# Tuning a minibinder against Campylobacter HugZ

A lysine on one helix of the target, a HugZ family heme oxygenase from Campylobacter, lies between methionine and tryptophan side chains of an 89-residue minibinder. Nearby, the target's helices mix greasy patches with acidic residues. All structures and binding effects described here come from computational prediction, not from experiments.

Target sequence: MDAKRKAIEHMNSEHIDTLIMLCKHFGAVQNPTNVRLDSIDEDGMDIACDQLLVRVAFLKKAEQNGEGFKTAIIDLMSSLDIKEGIAAVSKDMIDFIDSFNSVLISSLNGDHCVCSYAPVVRDNNDFYILISEVSEHFKSIKENSDKISIMFLEDESKAKTVFARKRASFRSKAIFLDDKKESLFSKFESKFKSESAIKMIKNMSDFHIIKIEINKGRFVKGFGAAYDTDGFEIIQRAHGANPHNNKR

Starting binder: MRRELIRAMMRALERHRDDFGDEDLFERFRRILERALDDDDDDDDDDGSSGDAAAEIEEIIDRASADDDGIPSELAFRLRFYLKMLRWW

Backbone model:
């Protein structure tokens, strides 16, 4: 009895964040409020949140003493797969990408690299860019359509430091969609409706819509937070090395 | 119990080794936890370094969590959980 009361008091005074996480994980509660541990026994915990009571089972029966409950809670938390990072990183990357009106492009003109940019629209897993046939990158993208990369790079004025600008980059290929320009142009009209030039560009024969299919990529949230991607899927945290580590 | 919690923190830290962009930060956590384990191997009445280690870890987590480029949110959550369990007698 005293051990149960002390466990409940400790969890409610120090571990509300843990109880909230358990309600989300086990009870399918999206935004739990008024969360508290209601009761504990050898088989688990009853967590009150809002008007619900969420039952959370221990991995093994707890000894009904202070150390038994402490061990059972530690074992439960150590066993849980808290996948907050991957889902949150994926959402952060998509939100970051969607904040851009244009994208940086790397392409090849023969043996030399071309650095350029273009207006961009995303539709699900695909990107579309709008470029003029009179520009150098139109030629390079057309001639080496399987050898391009794109990058979304945080504005330097918004970055905490130039050494850790937020960015997403993808190896990509280009697909020319001249026969679909009329049907695809509405995506640009919608996104750029405040730009007076968009209506004029619609009727210009030298502007093309190009589909960009992304492949392997990398998302850098900041220093030490880099992730490898396959398209929009976060695969793994990228390995970072600090080659300037001189300390002892 | 104290030793088991420190070992749990070490395991959590090692699982996230590759999530650190700053190897110096990872090594700082690792050294603090290793010192805390070494102190617990000594005389049971010696309580100095383990208390200092917990406070130092908590301070580093707080600073790293305020920095977007700091510690992974999952690891920070787990380390704070273990630190609070240390306060459970």
């Amino acid at each position: 009895m005293d051990a149960k009361r002390k466990a409940i008091e400790h969890m409610n005074s120090e571990h509300i964040d843990t109880l909230i996480m358990l309600c989300k994980h086990f009870g399918a509660v999206q935004n739990p409020t008024n969360v508290r541990l209601d009761s504990i026994d050898e088989d688990g915990m009853d967590i009150a949140c809002d008007q619900l009571l969420v039952r959370v089972a221990f991995l093994k029966k707890a000894e009904q003493n202070g150390e038994g409950f402490k061990t059972a809670i530690i074992d439960l938390m150590s066993s849980l797969d808290i996948k907050e990072g991957i889902a949150a990183v994926s959402k952060d990357m998509i939100d970051f990408i969607d904040s851009f009106n244009s994208v940086l492009i790397s392409s090849l003109n023969g043996d030399h690299c071309v650095c350029s940019y273009a207006p961009v629209v995303r539709d699900n897993n695909d990107f579309y860019i709008l470029i003029s046939e009179v520009s150098e990158h139109f030629k390079s993208i057309k001639e080496n359509s399987d050898k391009i990369s794109i990058m979304f790079l945080e504005d330097e004025s918004k970055a905490k430091t130039v050494f850790a600008r937020k960015r997403a980059s993808f190896r990509s290929k280009a697909i020319f969609l001249d026969d679909k320009k009329e049907s695809l142009f509405s995506k640009f009209e919608s996104k750029f409706k405040s730009e007076s030039a968009i209506k004029m560009i619609k009727n210009m024969s030298d502007f093309h819509i190009i589909k960009i299919e992304i492949n392997k990529g990398r998302f850098v949230k900041g220093f030490g937070a880099a992730y490898d991607t396959d398209g929009f899927e976060i695969i793994q945290r990228a390995h970072g090395a600090n080659p300037h580590n001189n300390k002892r | 119990m104290r030793r088991e919690l420190i070992r749990a923190m070490m395991r959590a830290l090692e699982r996230h080794r590759d999530d650190f962009g700053d190897e110096d930060l990872f090594e700082r956590f690792r050294r603090i936890l290793e010192r805390a384990l070494d102190d617990d191997d000594d005389d049971d009445d010696d309580d100095g370094s383990s208390g200092d280690a917990a406070a130092e870890i908590e301070e580093i987590i707080d600073r790293a969590s305020a920095d977007d480029d700091g510690i992974p949110s999952e690891l920070a959550f787990r380390l704070r959980f273990y630190l609070k369990m240390l306060r459970w007698w």

The binder starts out docked mainly through its fourth helix, with Phe77, Phe81, Met85 and Trp88 covering target residues that include Met21, Met77, Ile74 and that lysine, Lys70. Each variant is built on and compared with the template, the best design so far. All mutations are in the binder.

## 1. D19Y/E27Y

D19Y/E27Y leaves predicted affinity about the same. Neither original acid holds a steady contact. The pose shifts and Tyr19, in the first helix, rests against target Arg237, while Tyr27, in the second, finds no partner. The new contact brings no net benefit, and the template stays.

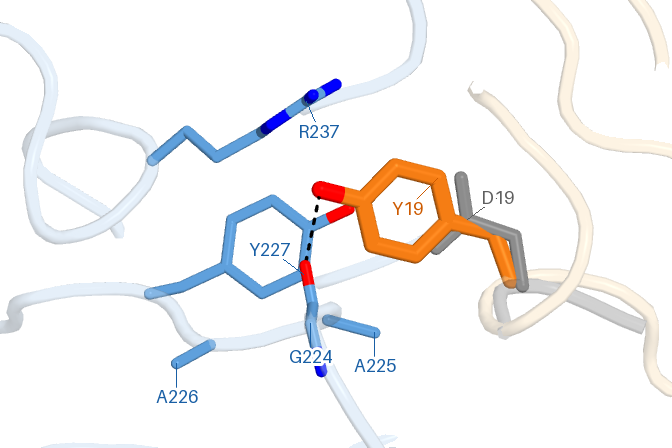
D19Y near target Arg237 and Tyr227, with the old binder overlaid on the new pose, the old side chain gray, the new one orange and target residues blue. Throughout, dashed lines are the polar contacts of just the one model drawn; the text goes by what most predictions agree on, which may be fewer bonds.

## 2. D18S/D19E/K84N/M85F

With D18S/D19E/K84N/M85F, predicted affinity falls sharply, and no reliable docking emerges. The aspartates had no steady partners, but binder Lys84 formed a salt bridge with target Asp17, and Met85 nestled among target His15, Lys70, Ile73 and Ile74. Losing that charge or forcing in a rigid ring could be responsible, though neither is tested alone.

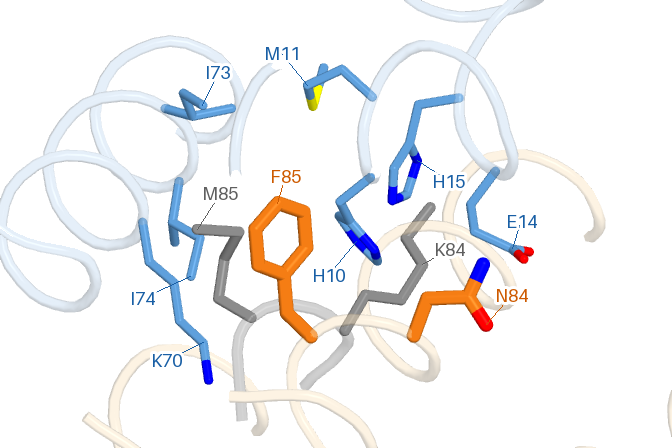
M85F and K84N beside target Glu14, His15, Lys70 and Ile74.

## 3. L5F/D19E

L5F/D19E is a poorer predicted binder. Phe5 touches target Ile74 as leucine did, and Glu19 gains a salt bridge with target Lys83. However, the pose moves, and binder Met1 leaves target Glu67 and Lys70. The bulkier ring may push this end of the first helix out of place.

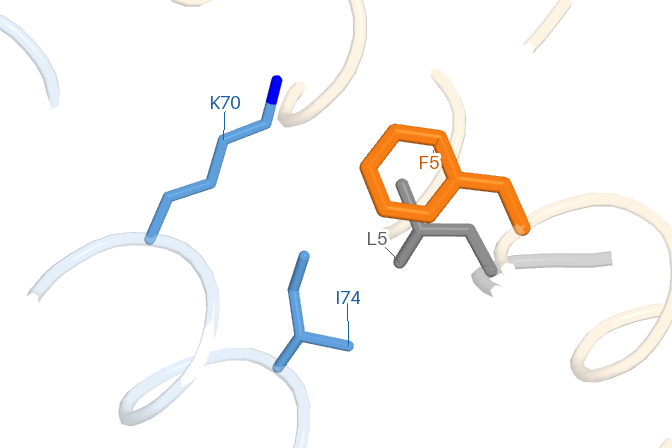
L5F next to target Lys70 and Ile74.

## 4. D18G/R78F

Predicted affinity rises with D18G/R78F. Binder Arg78, in the fourth helix, hydrogen-bonded to the backbone of target Met77 and Leu80. Phe78 instead lies against target Met21, Met77 and Asp81, and the flexible, nonpolar methionines plausibly suit its ring.

Gly18 only grazes target Lys221 and Ala225, but in the shifted pose binder Arg15 pairs with target Asp81. Either mutation may contribute, and both enter the template.

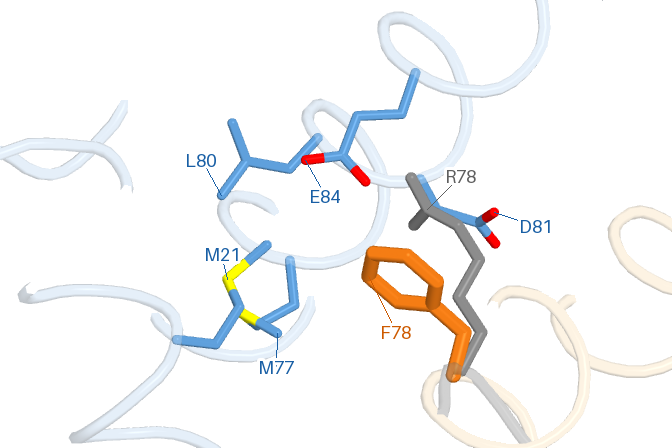
R78F among target Met21, Met77, Leu80 and Asp81, with the old binder overlaid on the new pose.

## 5. L33A

L33A makes no appreciable difference to predicted affinity. Neither leucine nor alanine at this second-helix position has a lasting contact with the target, and the template is unchanged.

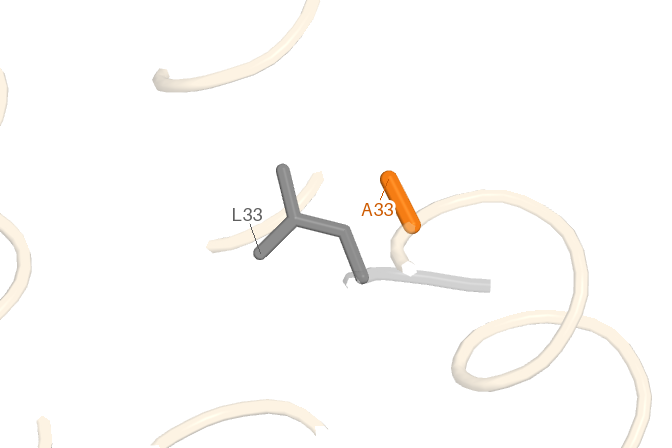
L33A, with no target residue close enough to draw.

## 6. A12D/E14D

A12D/E14D is expected to be a much weaker binder. In the first helix, Ala12 brushed target Asp81 and Glu14 brushed target Ala241. Now Asp12 skims target Ser78, Asp14 has no partner, and the pose shifts, separating binder Arg17 from target Phe223. An acid introduced so near Asp81 may be repelled.

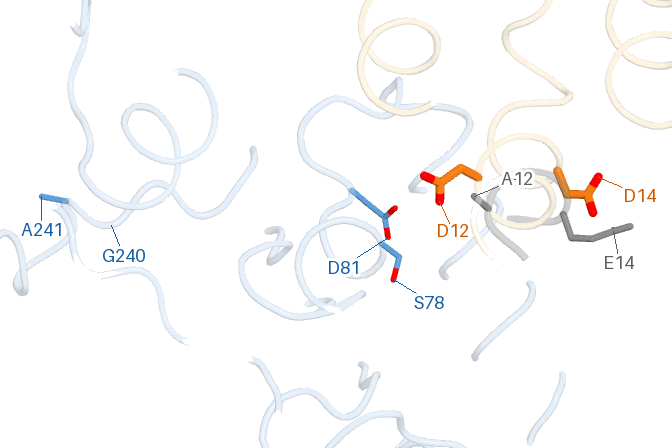
E14D and A12D with target Ser78, Asp81 and Ala241.

## 7. L5M/Y82W

L5M/Y82W is computed to be strongly unfavorable. Met5 keeps leucine's contact with target Ile74 and adds Lys70. In the fourth helix, Tyr82 hydrogen-bonded to target Asp81, whereas Trp82 simply leans on target Ile74 and Ser78. The missing hydroxyl is a plausible cause, although Met5 may share the cost.

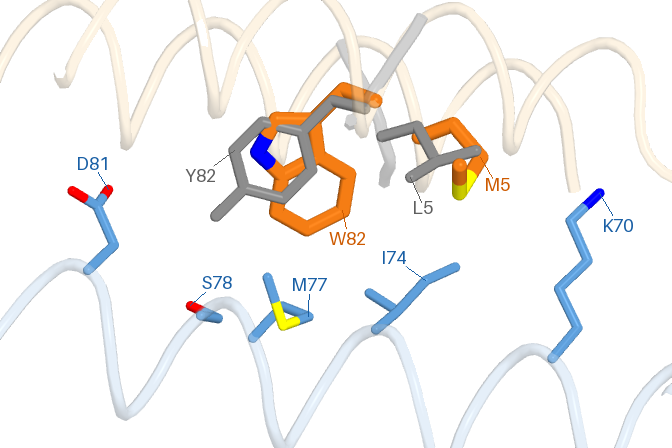
Y82W and L5M near target Lys70, Ile74, Ser78 and Asp81.

## 8. M1I/E14N

Predicted affinity holds roughly level with M1I/E14N. At the binder's N-terminus, Ile1 retains methionine's contact with target Lys70 and also reaches Ile74. Asn14 trades a glancing touch on target Ala241 for a backbone hydrogen bond with Arg237. Neither mutation is carried forward.

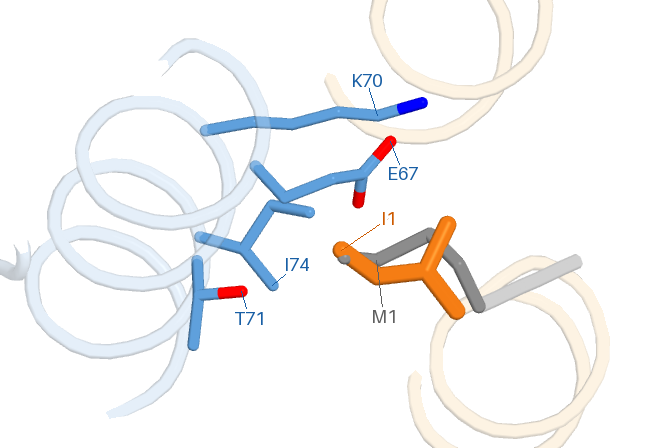
M1I beside target Lys70 and Ile74.

## 9. E74W

E74W is a better predicted binder. Glu74, in the fourth helix, had no steady contact in the template. Trp74 spreads over target Glu84, Gly85 and Ala88, where the small glycine and alanine probably leave room for a broad ring. The swap also removes a negative charge near an acidic surface.

Elsewhere, binder His16 gains a hydrogen bond to target Asp81, and Tyr82 gains one to Ser78. This single mutation earns the credit and joins the template.

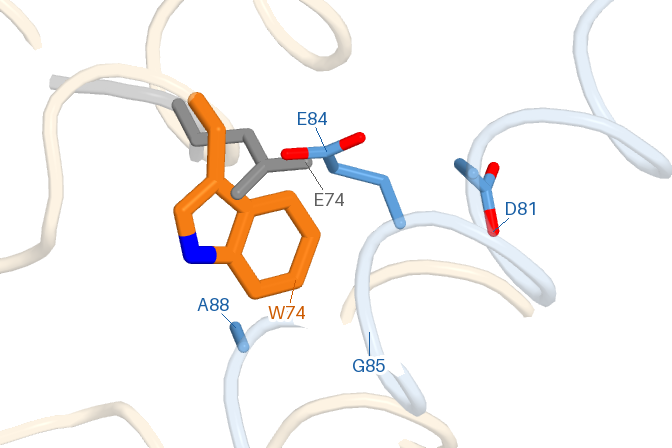
E74W against target Glu84, Gly85 and Ala88.

## 10. E14R/R15Y/D19A/R87K

Predicted affinity is higher with E14R/R15Y/D19A/R87K. Tyr15 keeps arginine's contact with target Ile82, a natural partner for a ring, but gives up the salt bridge to Asp81. Arg14 loses a backbone hydrogen bond with target Arg237, and Ala19 loses a salt bridge with target Lys221. Lys87 preserves the salt bridge to target Glu14 and also lies against that residue.

Meanwhile, binder Glu4 hydrogen-bonds to target Thr71, and binder Arg11 to Ser78. A better-seated first helix may outweigh the losses, but no one mutation can be credited. All four pass into the template.

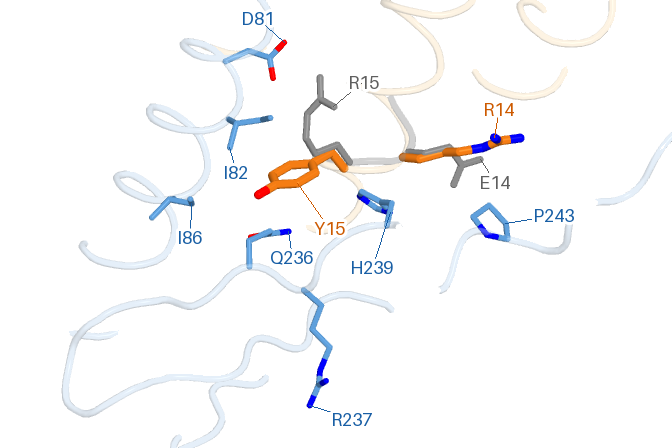
R15Y and E14R near target Asp81, Ile82 and Arg237.

## 11. H16N/W74Y/F77S/K87Y

H16N/W74Y/F77S/K87Y lowers predicted affinity. Tyr74 covers the same target residues as tryptophan, but Asn16 loses histidine's hydrogen bonds to target Asp81. Ser77 scarcely reaches target Met21, where phenylalanine covered Asp17, Thr18 and Met21, and Tyr87 forfeits the salt bridge to target Glu14. Any of these losses could explain the decline.

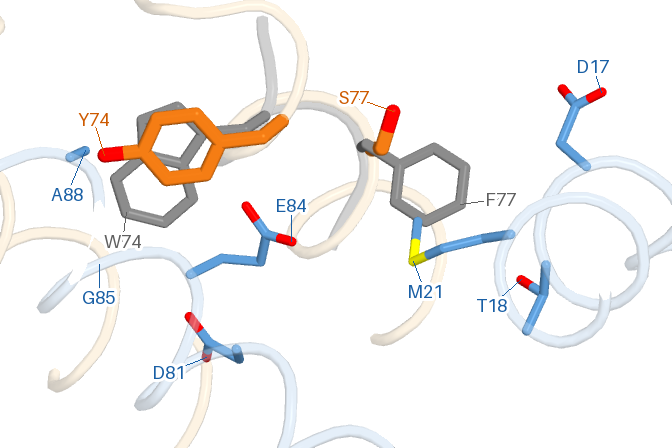
W74Y and F77S with target Thr18, Met21, Glu84 and Ala88.

## 12. F77M/F78W

F77M/F78W is a far poorer predicted binder. Binder Met77 still meets target Met21 but leaves Asp17 and Thr18 uncovered. Trp78 keeps phenylalanine's neighbors and adds a hydrogen bond to target Glu84, yet binder Glu4 and Arg11 lose their hydrogen bonds. The phenylalanine pair may fit this surface more closely than one slimmer and one bulkier side chain.

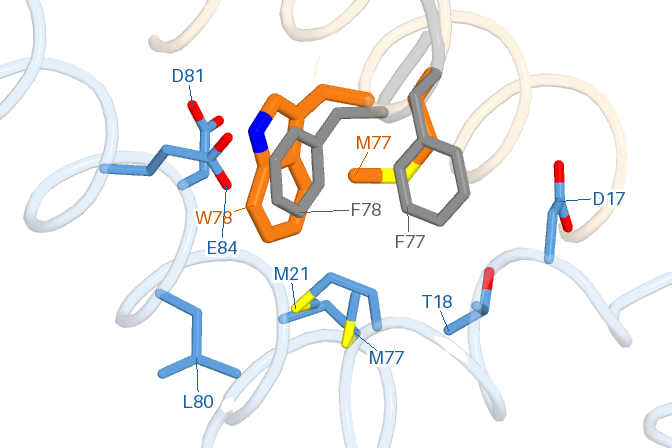
F78W and F77M around target Thr18, Met21, Met77 and Glu84.

## 13. Y15F/M85L

With Y15F/M85L, predicted affinity is essentially unchanged. Phe15 extends tyrosine's contact with target Ile82 to Ile86 and Arg237. Leu85 keeps methionine's contacts with target His15 and Ile74 but loses Lys70. Both conservative swaps seem tolerated, unless their effects cancel, and the template remains.

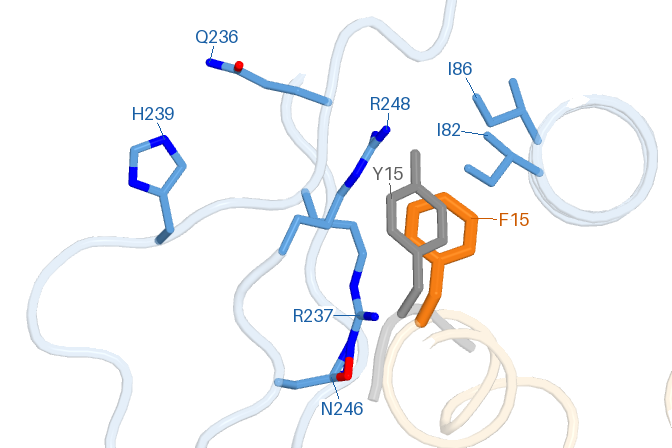
Y15F near target Ile82, Ile86 and Arg237.

## 14. R14K/E23G/F78R/K87R

Predicted affinity drops steeply with R14K/E23G/F78R/K87R. Binder positions 14 and 23 lack steady contacts before and after. Arg78 forms salt bridges with target Asp81 and Glu84 but gives up phenylalanine's contacts with Met21 and Leu80, while binder Arg11 loses its own bridge to Asp81. Arg87 fails to hold target Glu14, although arginine did so in earlier designs. Together with variant 4, this suggests that nonpolar coverage matters more than charge at position 78.

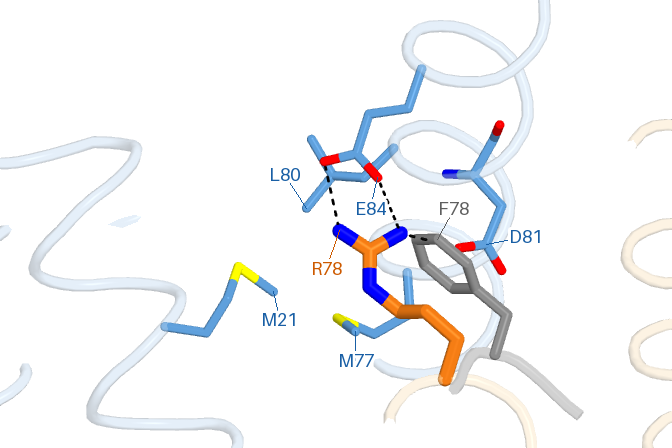
F78R among target Met21, Met77, Asp81 and Glu84.

## 15. A12D/Y15L/E34A/Y82F

A12D/Y15L/E34A/Y82F is computed to be highly unfavorable. Asp12 puts a negative charge beside target Asp81, which alanine only brushed. Phe82 touches target Ser78 but lacks tyrosine's hydrogen bonds to Ser78 and Asp81. Leu15 still contacts target Ile82, and Ala34 loses a faint touch on target Arg248. Charge repulsion and the missing hydroxyl are the likeliest causes, echoing variants 6 and 7, though neither is isolated.

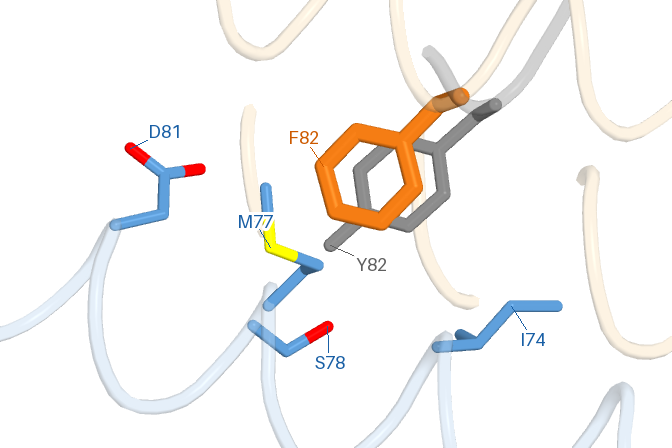
Y82F beside target Ser78 and Asp81.

## What this target wants

The best design is variant 10, which carries E14R/R15Y/D18G/D19A/E74W/R78F/R87K. Its predicted affinity is far higher than the starting binder's, and its interface is modelled with confidence.

Final binder: MRRELIRAMMRALRYHRGAFGDEDLFERFRRILERALDDDDDDDDDDGSSGDAAAEIEEIIDRASADDDGIPSWLAFFLRFYLKMLKWW

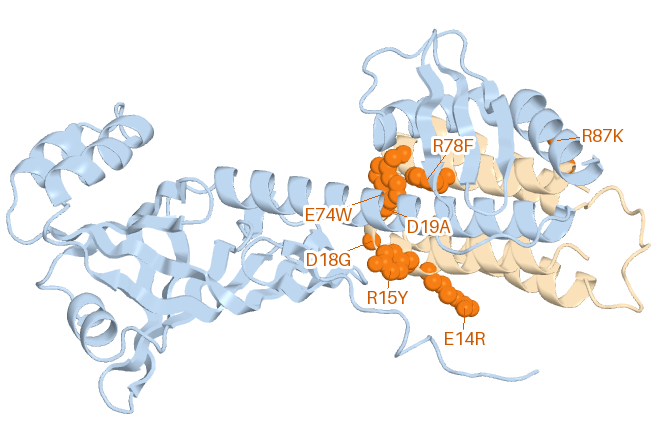
The final complex, with the target pale blue, the binder pale orange and side chains that differ from the start as orange spheres.

The predictions favor a largely aromatic face on the binder's fourth helix: Trp74 over target Gly85 and Ala88, and phenylalanines at 77 and 78 around target Met21. Binder Phe81, Met85 and Trp88 continue this face toward target Ile73 and Lys70, although positions 81 and 88 are never varied. In the first helix, the modelled interface has Leu5 on target Ile74 and a ring at 15 on target Ile82.

Polar partners complete the favored pattern. Binder Arg11, His16 and Tyr82 engage target Asp81, while Lys84 and Lys87 pair with target Asp17 and Glu14, respectively.

Judging from variants with several mutations each, the predictions argue against an acid at binder position 12, losing the hydroxyl at 82, replacing either phenylalanine at 77 or 78, or changing Lys84 and Met85 together to asparagine and phenylalanine. They favor keeping this close fit over adding a salt bridge or hydrogen bond at its expense.